A leucine on a helix of the target, a chemotaxis protein from Bradyrhizobium (possibly just one domain of it), offers a greasy foothold among charged neighbours. A 76-residue minibinder is modelled against this site. Every structure and outcome here is computed rather than measured, so even a believable effect on binding remains a prediction.

The target's sequence: MKASAPRFALAAMSLIAGIGPGIAAEPLEARDMLELAVLALKGDEATALEMFNRGHPAFRRGDLYVYCADANGKILAHGLPDLIGRDLAALKDKTGKEFGLQLLNEARWERIKVIGYYLPKPNASKEVYKEDYFTKVGKLTCGVGYYSTKDE

The starting binder: MTVSGSIGKVYIKADVYTEDGKVIVKIYKGTKPNLTAADLVDIVKTVPPDDESLSETAQRWFRYAGELIEIELAEA

Backbone model:
């Protein structure tokens, strides 16, 4: 019984993170949040979107939040309330990157992709670099990102 | 792998398995304890990331399924 078991659940957990503690924690939390959001959306899309926007703890923690846009690019959920209702395809960051159009064009079902761009944190105005995991769920493009401390 | 839960008249079940190199999650909801194929709400299919085996990915999505059920029952 080889032990395998590896009792090392603890040790293995530390190594499973794969990346340094701080950075690995945020990327893994963002991806976990997005994938749980995929299940929630598939379970009941309207209720999931409502949970995202009201800030349910499973879908918003600190600067992590779920956002979604419909097939026309209309933002239905976002951690920055002023963006809700706007056209995701029209959004550009301070470097001129058309990140919203890229999100809409590159999201795919069944897999997660990564994109980087600048956006303010919730309740702030300064654009900070973030990396999003994003995917397509039904007709929605949804993502969760984590903000980088390197550009602060 | 199957996980389920209920509160009052709300019943939720999720089946997680692998097929053709993908992880499949089927979500069922209804108002009676014996959930059947007619209660299927939707299906999630996902490809394992490069750094995980198919089995590891299935276990992770099984954890997500359990978490979803807890969230949904709390909201019910």
């Amino acid at each position: 019984m080889k032990a395998s078991a590896p009792r090392f659940a603890l040790a293995a957990m530390s190594l499973i993170a794969g990346i340094g503690p701080g950075i690995a924690a945020e990327p893994l939390e963002a991806r976990d949040m997005l994938e749980l959001a995929v299940l929630a959306l598939k379970g009941d899309e309207a209720t999931a979107l409502e949970m995202f926007n009201r800030g349910h703890p499973a879908f918003r923690r600190g600067d992590l939040y779920v956002y979604c846009a419909d097939a026309n690019g209309k933002i239905l959920a976002h951690g920055l309330p002023d963006l809700i209702g706007r056209d995701l395809a029209a959004l550009k960051d301070k470097t001129g990157k058309e990140f919203g159009l890229q999100l809409l064009n590159e999201a795919r079902w069944e897999r997660i992709k990564v994109i980087g761009y600048y956006l303010p944190k919730p309740n702030a105005s300064k654009e900070v670099y973030k990396e999003d995991y994003f995917t397509k769920v039904g007709k929605l493009t949804c993502g969760v990102g984590y903000y980088s401390t390197k550009d602060e | 792998m199957t996980v389920s839960g209920s509160i009052g008249k709300v019943y939720i079940k999720a089946d997680v398995y692998t097929e053709d190199g993908k992880v499949i999650v089927k979500i069922y909801k209804g108002t009676k304890p014996n959930l059947t194929a007619a209660d299927l709400v939707d299906i999630v299919k996902t490809v394992p990331p490069d750094d995980e085996s198919l089995s590891e990915t299935a276990q992770r999505w099984f954890r997500y399924a359990g978490e979803l059920i807890e969230i949904e029952l709390a909201e019910a």

That leucine is the target's Leu39. The binder approaches it with its third and fourth strands and its helix, reaching out to the target's Glu110 in one direction and Met51 and Arg54 in another. Each variant carries one or more swaps in the binder and is compared with the current lead, the best design so far.

What happens when Glu75, near the end of the binder's helix, goes to Leu? The variant scores far below the starting design. Glutamate rests against the target's Met51 and forms a salt bridge with its Arg54. Leucine keeps the first contact but has no charge for the second, and the binder shifts. Although the binder's Ile71 now reaches the target's Phe59, that apparently cannot make up for the lost charge pair.

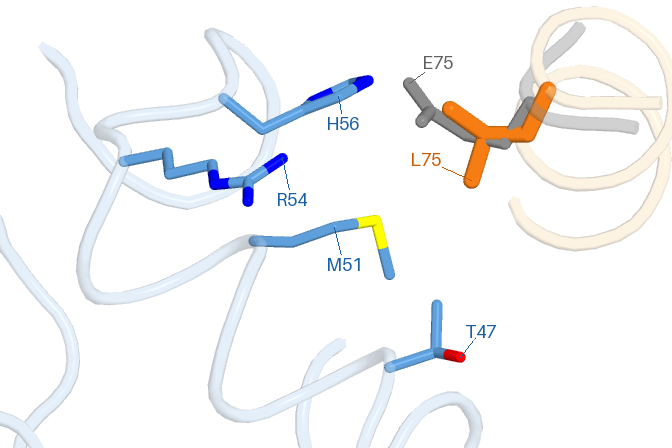
Glu75 to Leu near Met51, Arg54 and His56, with the old side chain gray, the new one orange and target residues blue. These views use one predicted model apiece and draw its polar contacts as dashes; the text follows the consensus of the predictions, so the two can differ.

How does Val25 to Ala, on the third strand, fare? By the model, it is much less likely to bind. Valine lies against the target's Leu39, and with alanine no reliable placement of the binder emerges. Trimming the side chain probably leaves a gap in the hydrophobic contact.

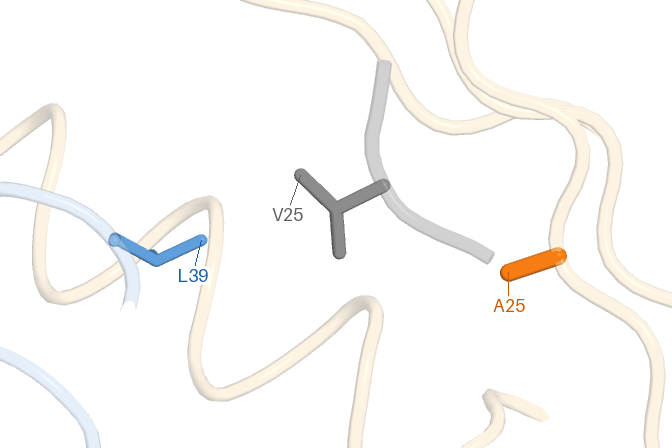
Val25 to Ala beside the target's Leu39, with the variant laid onto the earlier pose.

And Val44 to Met, on the fourth strand? This scores far below the current lead. Valine touches the target's Val38, Leu39 and Lys42, while methionine keeps only Leu39 and Lys42. A longer side chain making no new contact suggests that there is little room here.

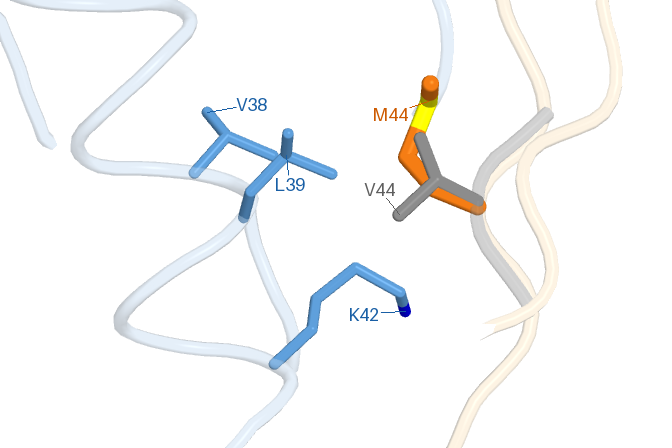
Val44 to Met with the target's Val38, Leu39 and Lys42, the old binder overlaid on the new pose.

What comes of combining Ile27 to Thr, Asp42 to Glu and Val47 to Ala? Predicted binding becomes far less likely. In the current lead, Ile27 grazes the target's Leu39, Lys42 and Gly43, Asp42 pairs with that lysine, and Val47 makes a backbone hydrogen bond to the target's Glu110. The variant has no dependable pose, and the blame cannot be assigned to one swap.

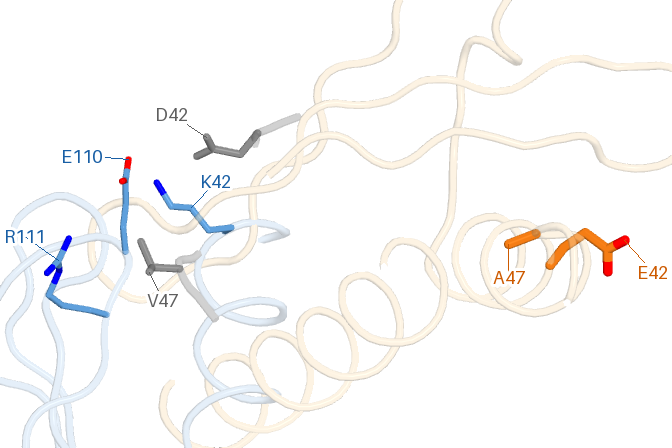
Asp42 to Glu and Val47 to Ala, placed on the earlier pose near the target's Lys42, Glu110 and Arg111.

Suppose Lys45 goes to Val on the fourth strand, with Ala65 to Met and Leu68 to Arg on the helix? The variant scores far lower. Lys45 had leaned on the target's Glu110, Ala65 had brushed its Leu39, and Leu68 had covered its Leu39 and Ala40. Now the model cannot settle on a complex. Extra bulk and a charge on this greasy patch are plausible causes, though neither is tested alone here.

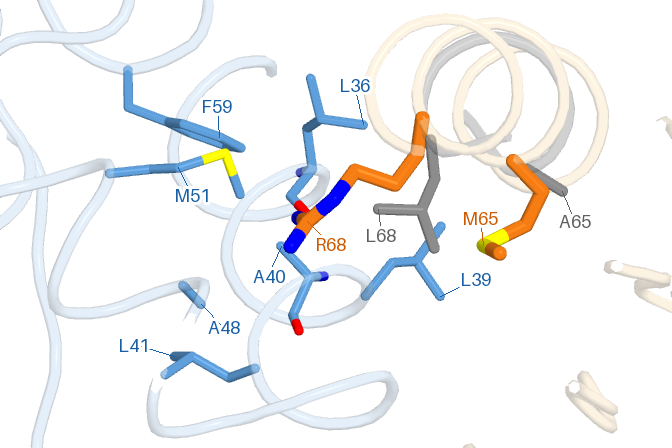
Leu68 to Arg and Ala65 to Met, placed on the earlier pose around the target's Leu36, Leu39 and Ala40.

What does Tyr64 to Leu do on the helix? It scores above the starting design and becomes the current lead. Tyrosine packs against and hydrogen-bonds to the target's Asp32 and Glu35, whereas leucine simply rests on Glu35. Those hydrogen bonds seem dispensable, perhaps because exposed acids bond just as well to water and a smaller side chain fits more easily.

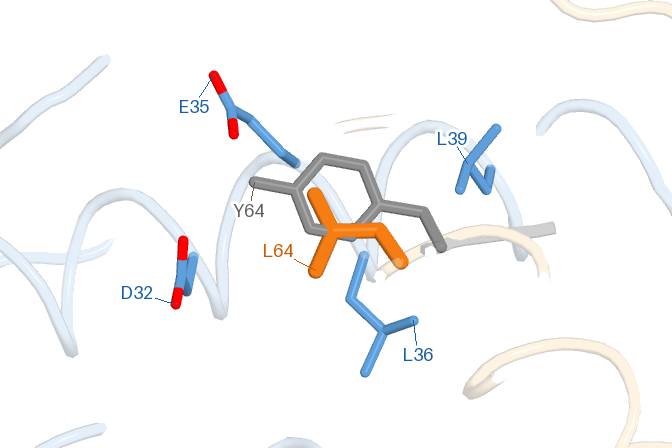
Tyr64 to Leu among the target's Asp32, Glu35, Leu36 and Leu39.

What about Trp61 to Met, one helical turn away? The model finds it more likely to bind, and the swap is carried forward. Tryptophan spans the target's Glu35, Val38 and Leu39. Methionine gives up Val38, as does the binder's Val44, but new polar contacts appear: the binder's Thr46 hydrogen-bonds to the target's Glu35, and its Asp51 and Arg60 pair with the target's Arg31 and Asp32, respectively. A slimmer, flexible side chain may let these partners meet.

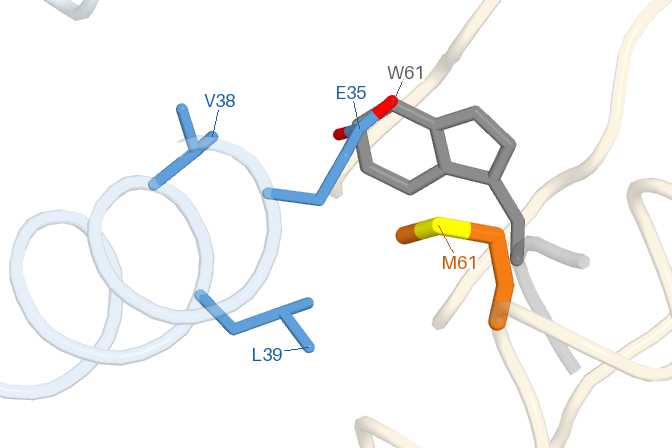
Trp61 to Met against the target's Glu35, Val38 and Leu39.

How do Arg60 to Ile, Leu64 to Asn and Glu75 to Pro behave together on the helix? They score far below the current lead. Arg60 had bridged to the target's Asp32 and Glu35, despite the like charge of its Arg31 nearby, and Leu64 had rested on the same acids. Glu75 had paired with the target's Arg54. No trustworthy pose remains, which fits the removal of salt bridges at both ends of the helix without singling out a swap.

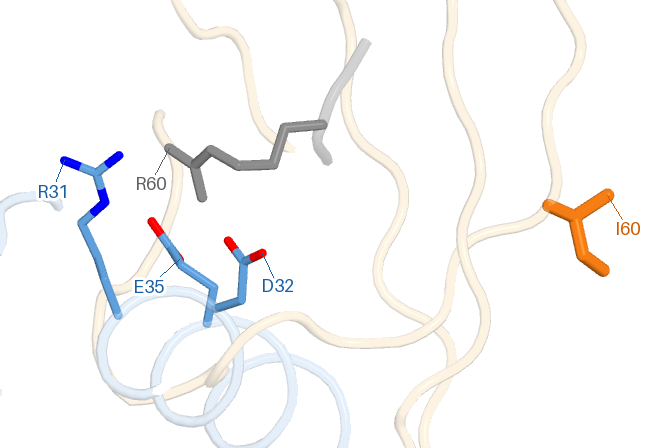
Arg60 to Ile, placed on the earlier pose by the target's Arg31, Asp32 and Glu35.

Does Lys45 to Arg, on the fourth strand, make a difference? The variant scores about level with the current lead and is not kept. Both side chains are long and positive, and both lie against the target's Glu110, so they appear interchangeable.

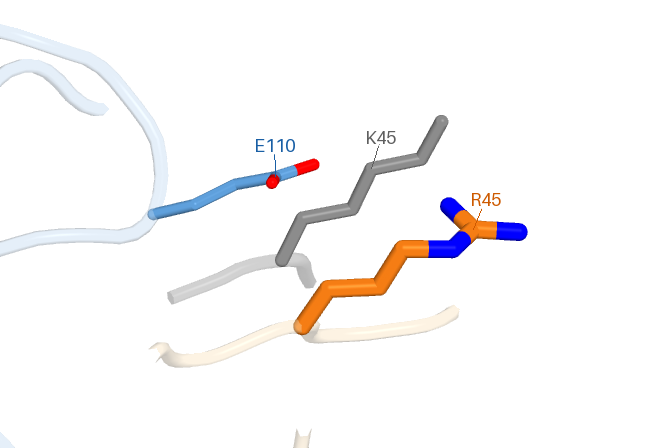
Lys45 to Arg next to the target's Glu110.

What of Ser53 to Thr, in the loop before the helix? By the model, binding is about as likely as before, and the current lead stays. Neither residue holds a steady contact with the target, so the added methyl group probably has little to act on.

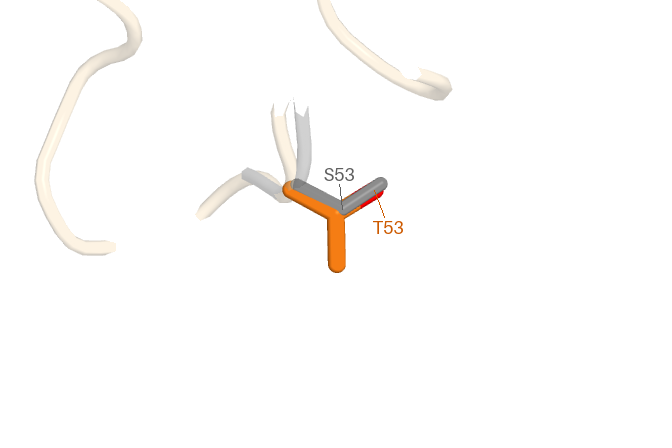
Ser53 to Thr, with no target residue close enough to draw.

How does Ala74 to Asp, late in the helix, compare? It scores much the same and is left behind. Neither side chain consistently meets the target. The binder's Ile71 picks up the target's Phe59, with no evident benefit.

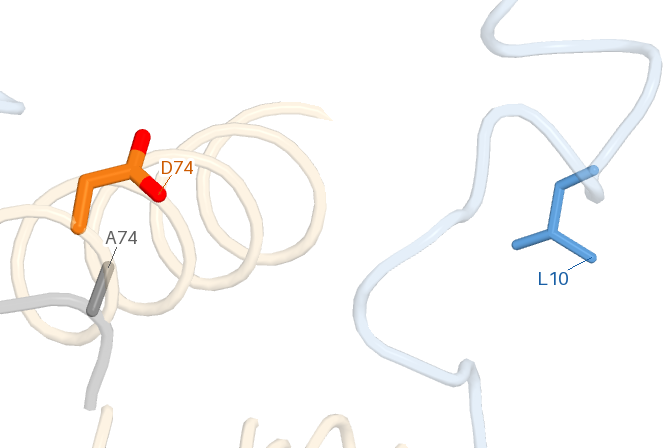
Ala74 to Asp, with the target's Leu10 nearby.

What follows from Lys9 to Asp, a charge reversal in an early loop? The predicted chance of binding hardly moves, so the current lead stands. This position has no lasting target contact either way. Elsewhere the binder's Arg60 loses its salt bridge to the target's Glu35, which suggests that this particular pair is expendable.

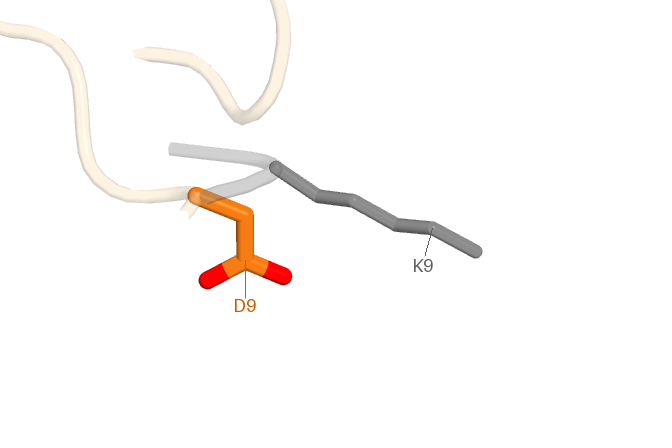
Lys9 to Asp, with no target residue within drawing range.

Where do Val44 to Ala, Lys45 to Arg and Phe62 to Leu take the design? The variant scores above the current lead and replaces it, carrying all three swaps forward. Alanine only skims the target's Leu39 and Lys42, where valine had packed. Arg45 stays on the target's Glu110, and position 62 has no steady target contact before or after.

The binder's strands gain contacts: Ile27 and Ile43 engage the target's Lys42, the latter through a backbone hydrogen bond, and Lys29 settles against its Gly43. Meanwhile the binder's Leu64 leaves the target's Glu35, and Ile71 leaves its Leu36. A smaller residue at 44 may let the strands approach, consistent with methionine's poor showing there. Still, only Lys45 to Arg has been tried alone, with little effect, so the credit stays with the combination.

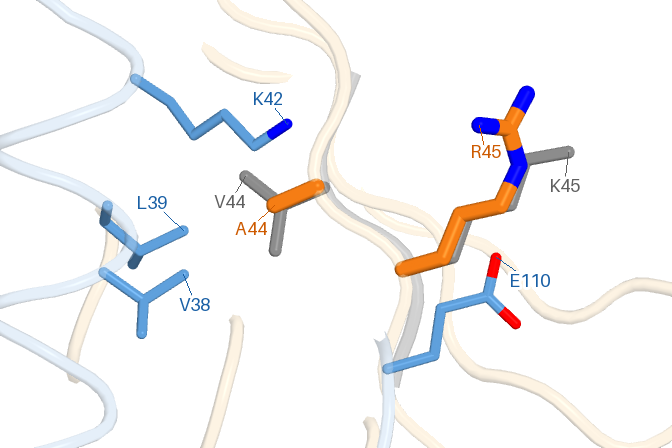
Val44 to Ala and Lys45 to Arg with the target's Val38, Leu39, Lys42 and Glu110.

What if Pro49 goes to Ala in the loop, alongside Arg63 to His and Leu64 to Asp on the helix? The model makes this far less likely to bind. Pro49 had rested on the target's Arg31, Arg63 had paired with its Asp32, and Leu64 had covered its Asp32 and Leu36. No convincing complex forms. Weakening a positive charge while adding a negative one beside the target's acids could be responsible, though the swaps are not separated.

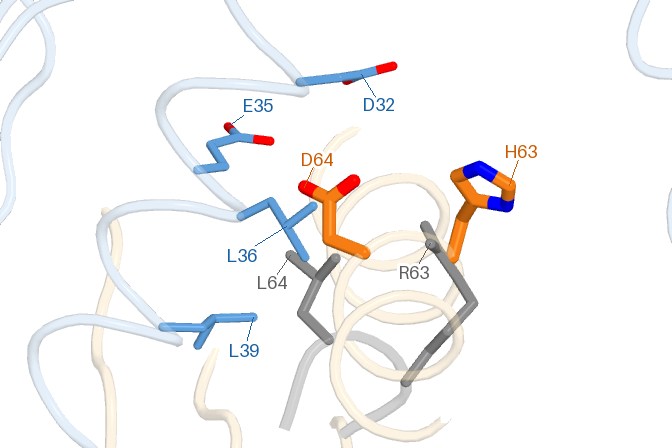
Leu64 to Asp and Arg63 to His, placed on the earlier pose near the target's Asp32, Glu35 and Leu36.

How does the helix respond to Ala65 to Leu? The variant scores far below the current lead. Leucine turns a glancing touch on the target's Leu39 into real packing, and the binder's Ala44 meets the target's Lys42. However, the binder's Ile27 loses that lysine, Thr46 loses its hydrogen bond to the target's Glu35, and Val47 no longer packs against its Glu110. The added bulk seems to wedge other contacts apart.

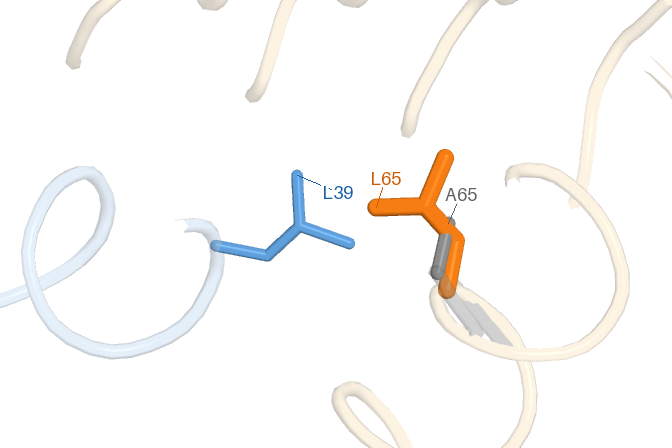
Ala65 to Leu at the target's Leu39, the old binder overlaid on the new pose.

And Glu67 to Phe, also on the helix? It is much less likely to bind, by the model. Glutamate scarcely reaches the target's Leu36, while the ring packs against both Leu36 and Ala58, and the binder moves. The binder's Arg45 gains bonds to the target's Glu110 and Asp42 reaches its Leu39, but Lys22 lets go of Glu110 and Val25 leaves Leu39. The local gain appears to cost the wider fit.

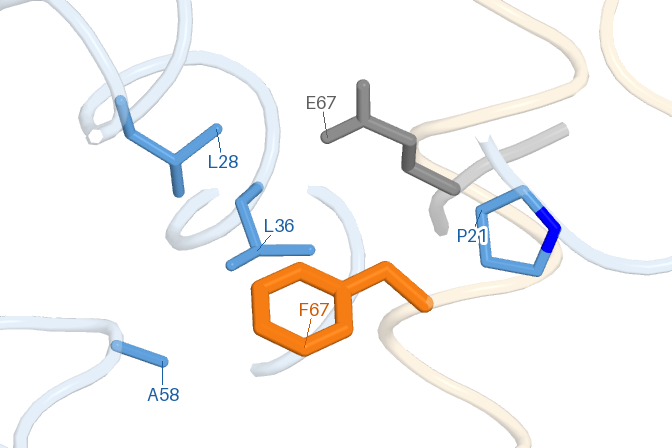
Glu67 to Phe near the target's Leu28, Leu36 and Ala58, the old binder overlaid on the new pose.

What does Met61 to Lys bring to the helix? The variant scores far lower. Methionine lies across the target's Glu35 and Leu39, whereas lysine forms a salt bridge with Glu35 and abandons the leucine. The pose shifts, bringing the binder's Leu62 to the target's Phe8 and Leu64 to its Glu35, but pulling Val25, Ile27 and Lys29 off the target's Leu39, Lys42 and Gly43. Since tryptophan and methionine both cover Leu39, hydrophobic packing probably matters more here than a charge pair.

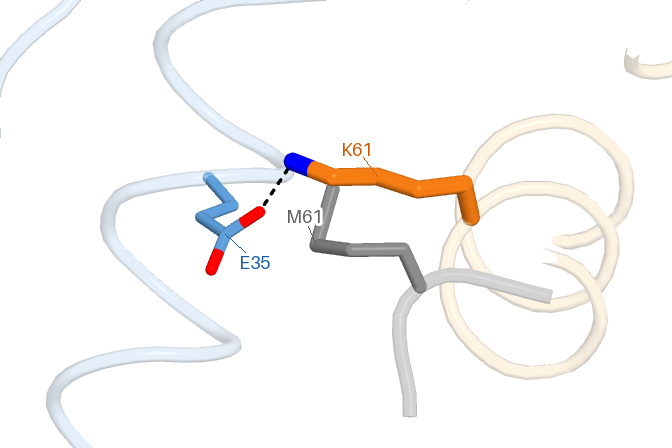
Met61 to Lys beside the target's Glu35, the old binder overlaid on the new pose.

How do Val41 to Thr, Val47 to Ala and Glu52 to His work out, along the fourth strand and the following loop? Together they score far below the current lead. Thr41 loses valine's contact with the target's Gly43. Ala47 keeps the backbone hydrogen bond to the target's Glu110 but no longer packs against it or Arg111. His52 trades a salt bridge with the target's Arg31 for a faint touch on its Leu28. The binder's Ile27 and Lys29 also lose their holds, while Ala44 and Leu64 gain some packing. Any of these losses could contribute.

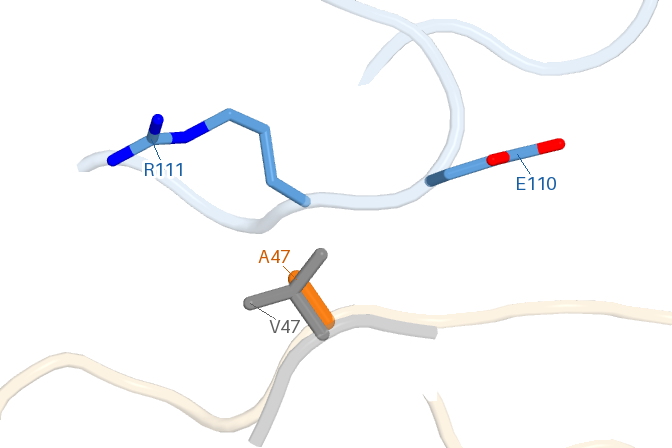
Val47 to Ala by the target's Glu110 and Arg111.

The best design overall carries Val44 to Ala, Lys45 to Arg, Trp61 to Met, Phe62 to Leu and Tyr64 to Leu. It scores far above the start, and its interface is predicted with confidence.

Its sequence: MTVSGSIGKVYIKADVYTEDGKVIVKIYKGTKPNLTAADLVDIARTVPPDDESLSETAQRMLRLAGELIEIELAEA

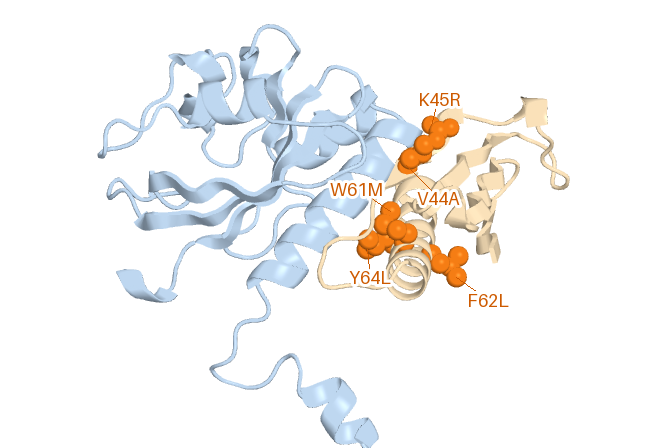
The whole final complex, with the target pale blue, the binder pale orange and side chains that differ from the start as orange spheres.

For this target, the predictions favor a snug hydrophobic cover over Leu39, supplied by the binder's Val25, Met61 and Leu68, with small residues at 44 and 65. On the binder's helix, methionine at 61 and leucine at 64 are preferred to the original aromatics, and Ile71 covers the target's patch around Met51 and Phe59.

Around that core, the predictions favor matched charges, most clearly an acid at binder position 75 facing the target's Arg54. The best design also sets Arg60 and Arg63 against the target's Asp32, Asp51 and Glu52 against its Arg31, Asp42 against its Lys42 and Lys22 against its Glu110, though these pairs are not tested singly. Its Val47 holds Glu110 through both backbone and side chain, and either lysine or arginine serves at 45. Binder positions 9, 53 and 74 tolerate the swaps tried. The changes to avoid are shrinking Val25, removing the charge at 75, putting lysine at 61, and adding bulk at 44, 65 or 67, even where it makes a new contact.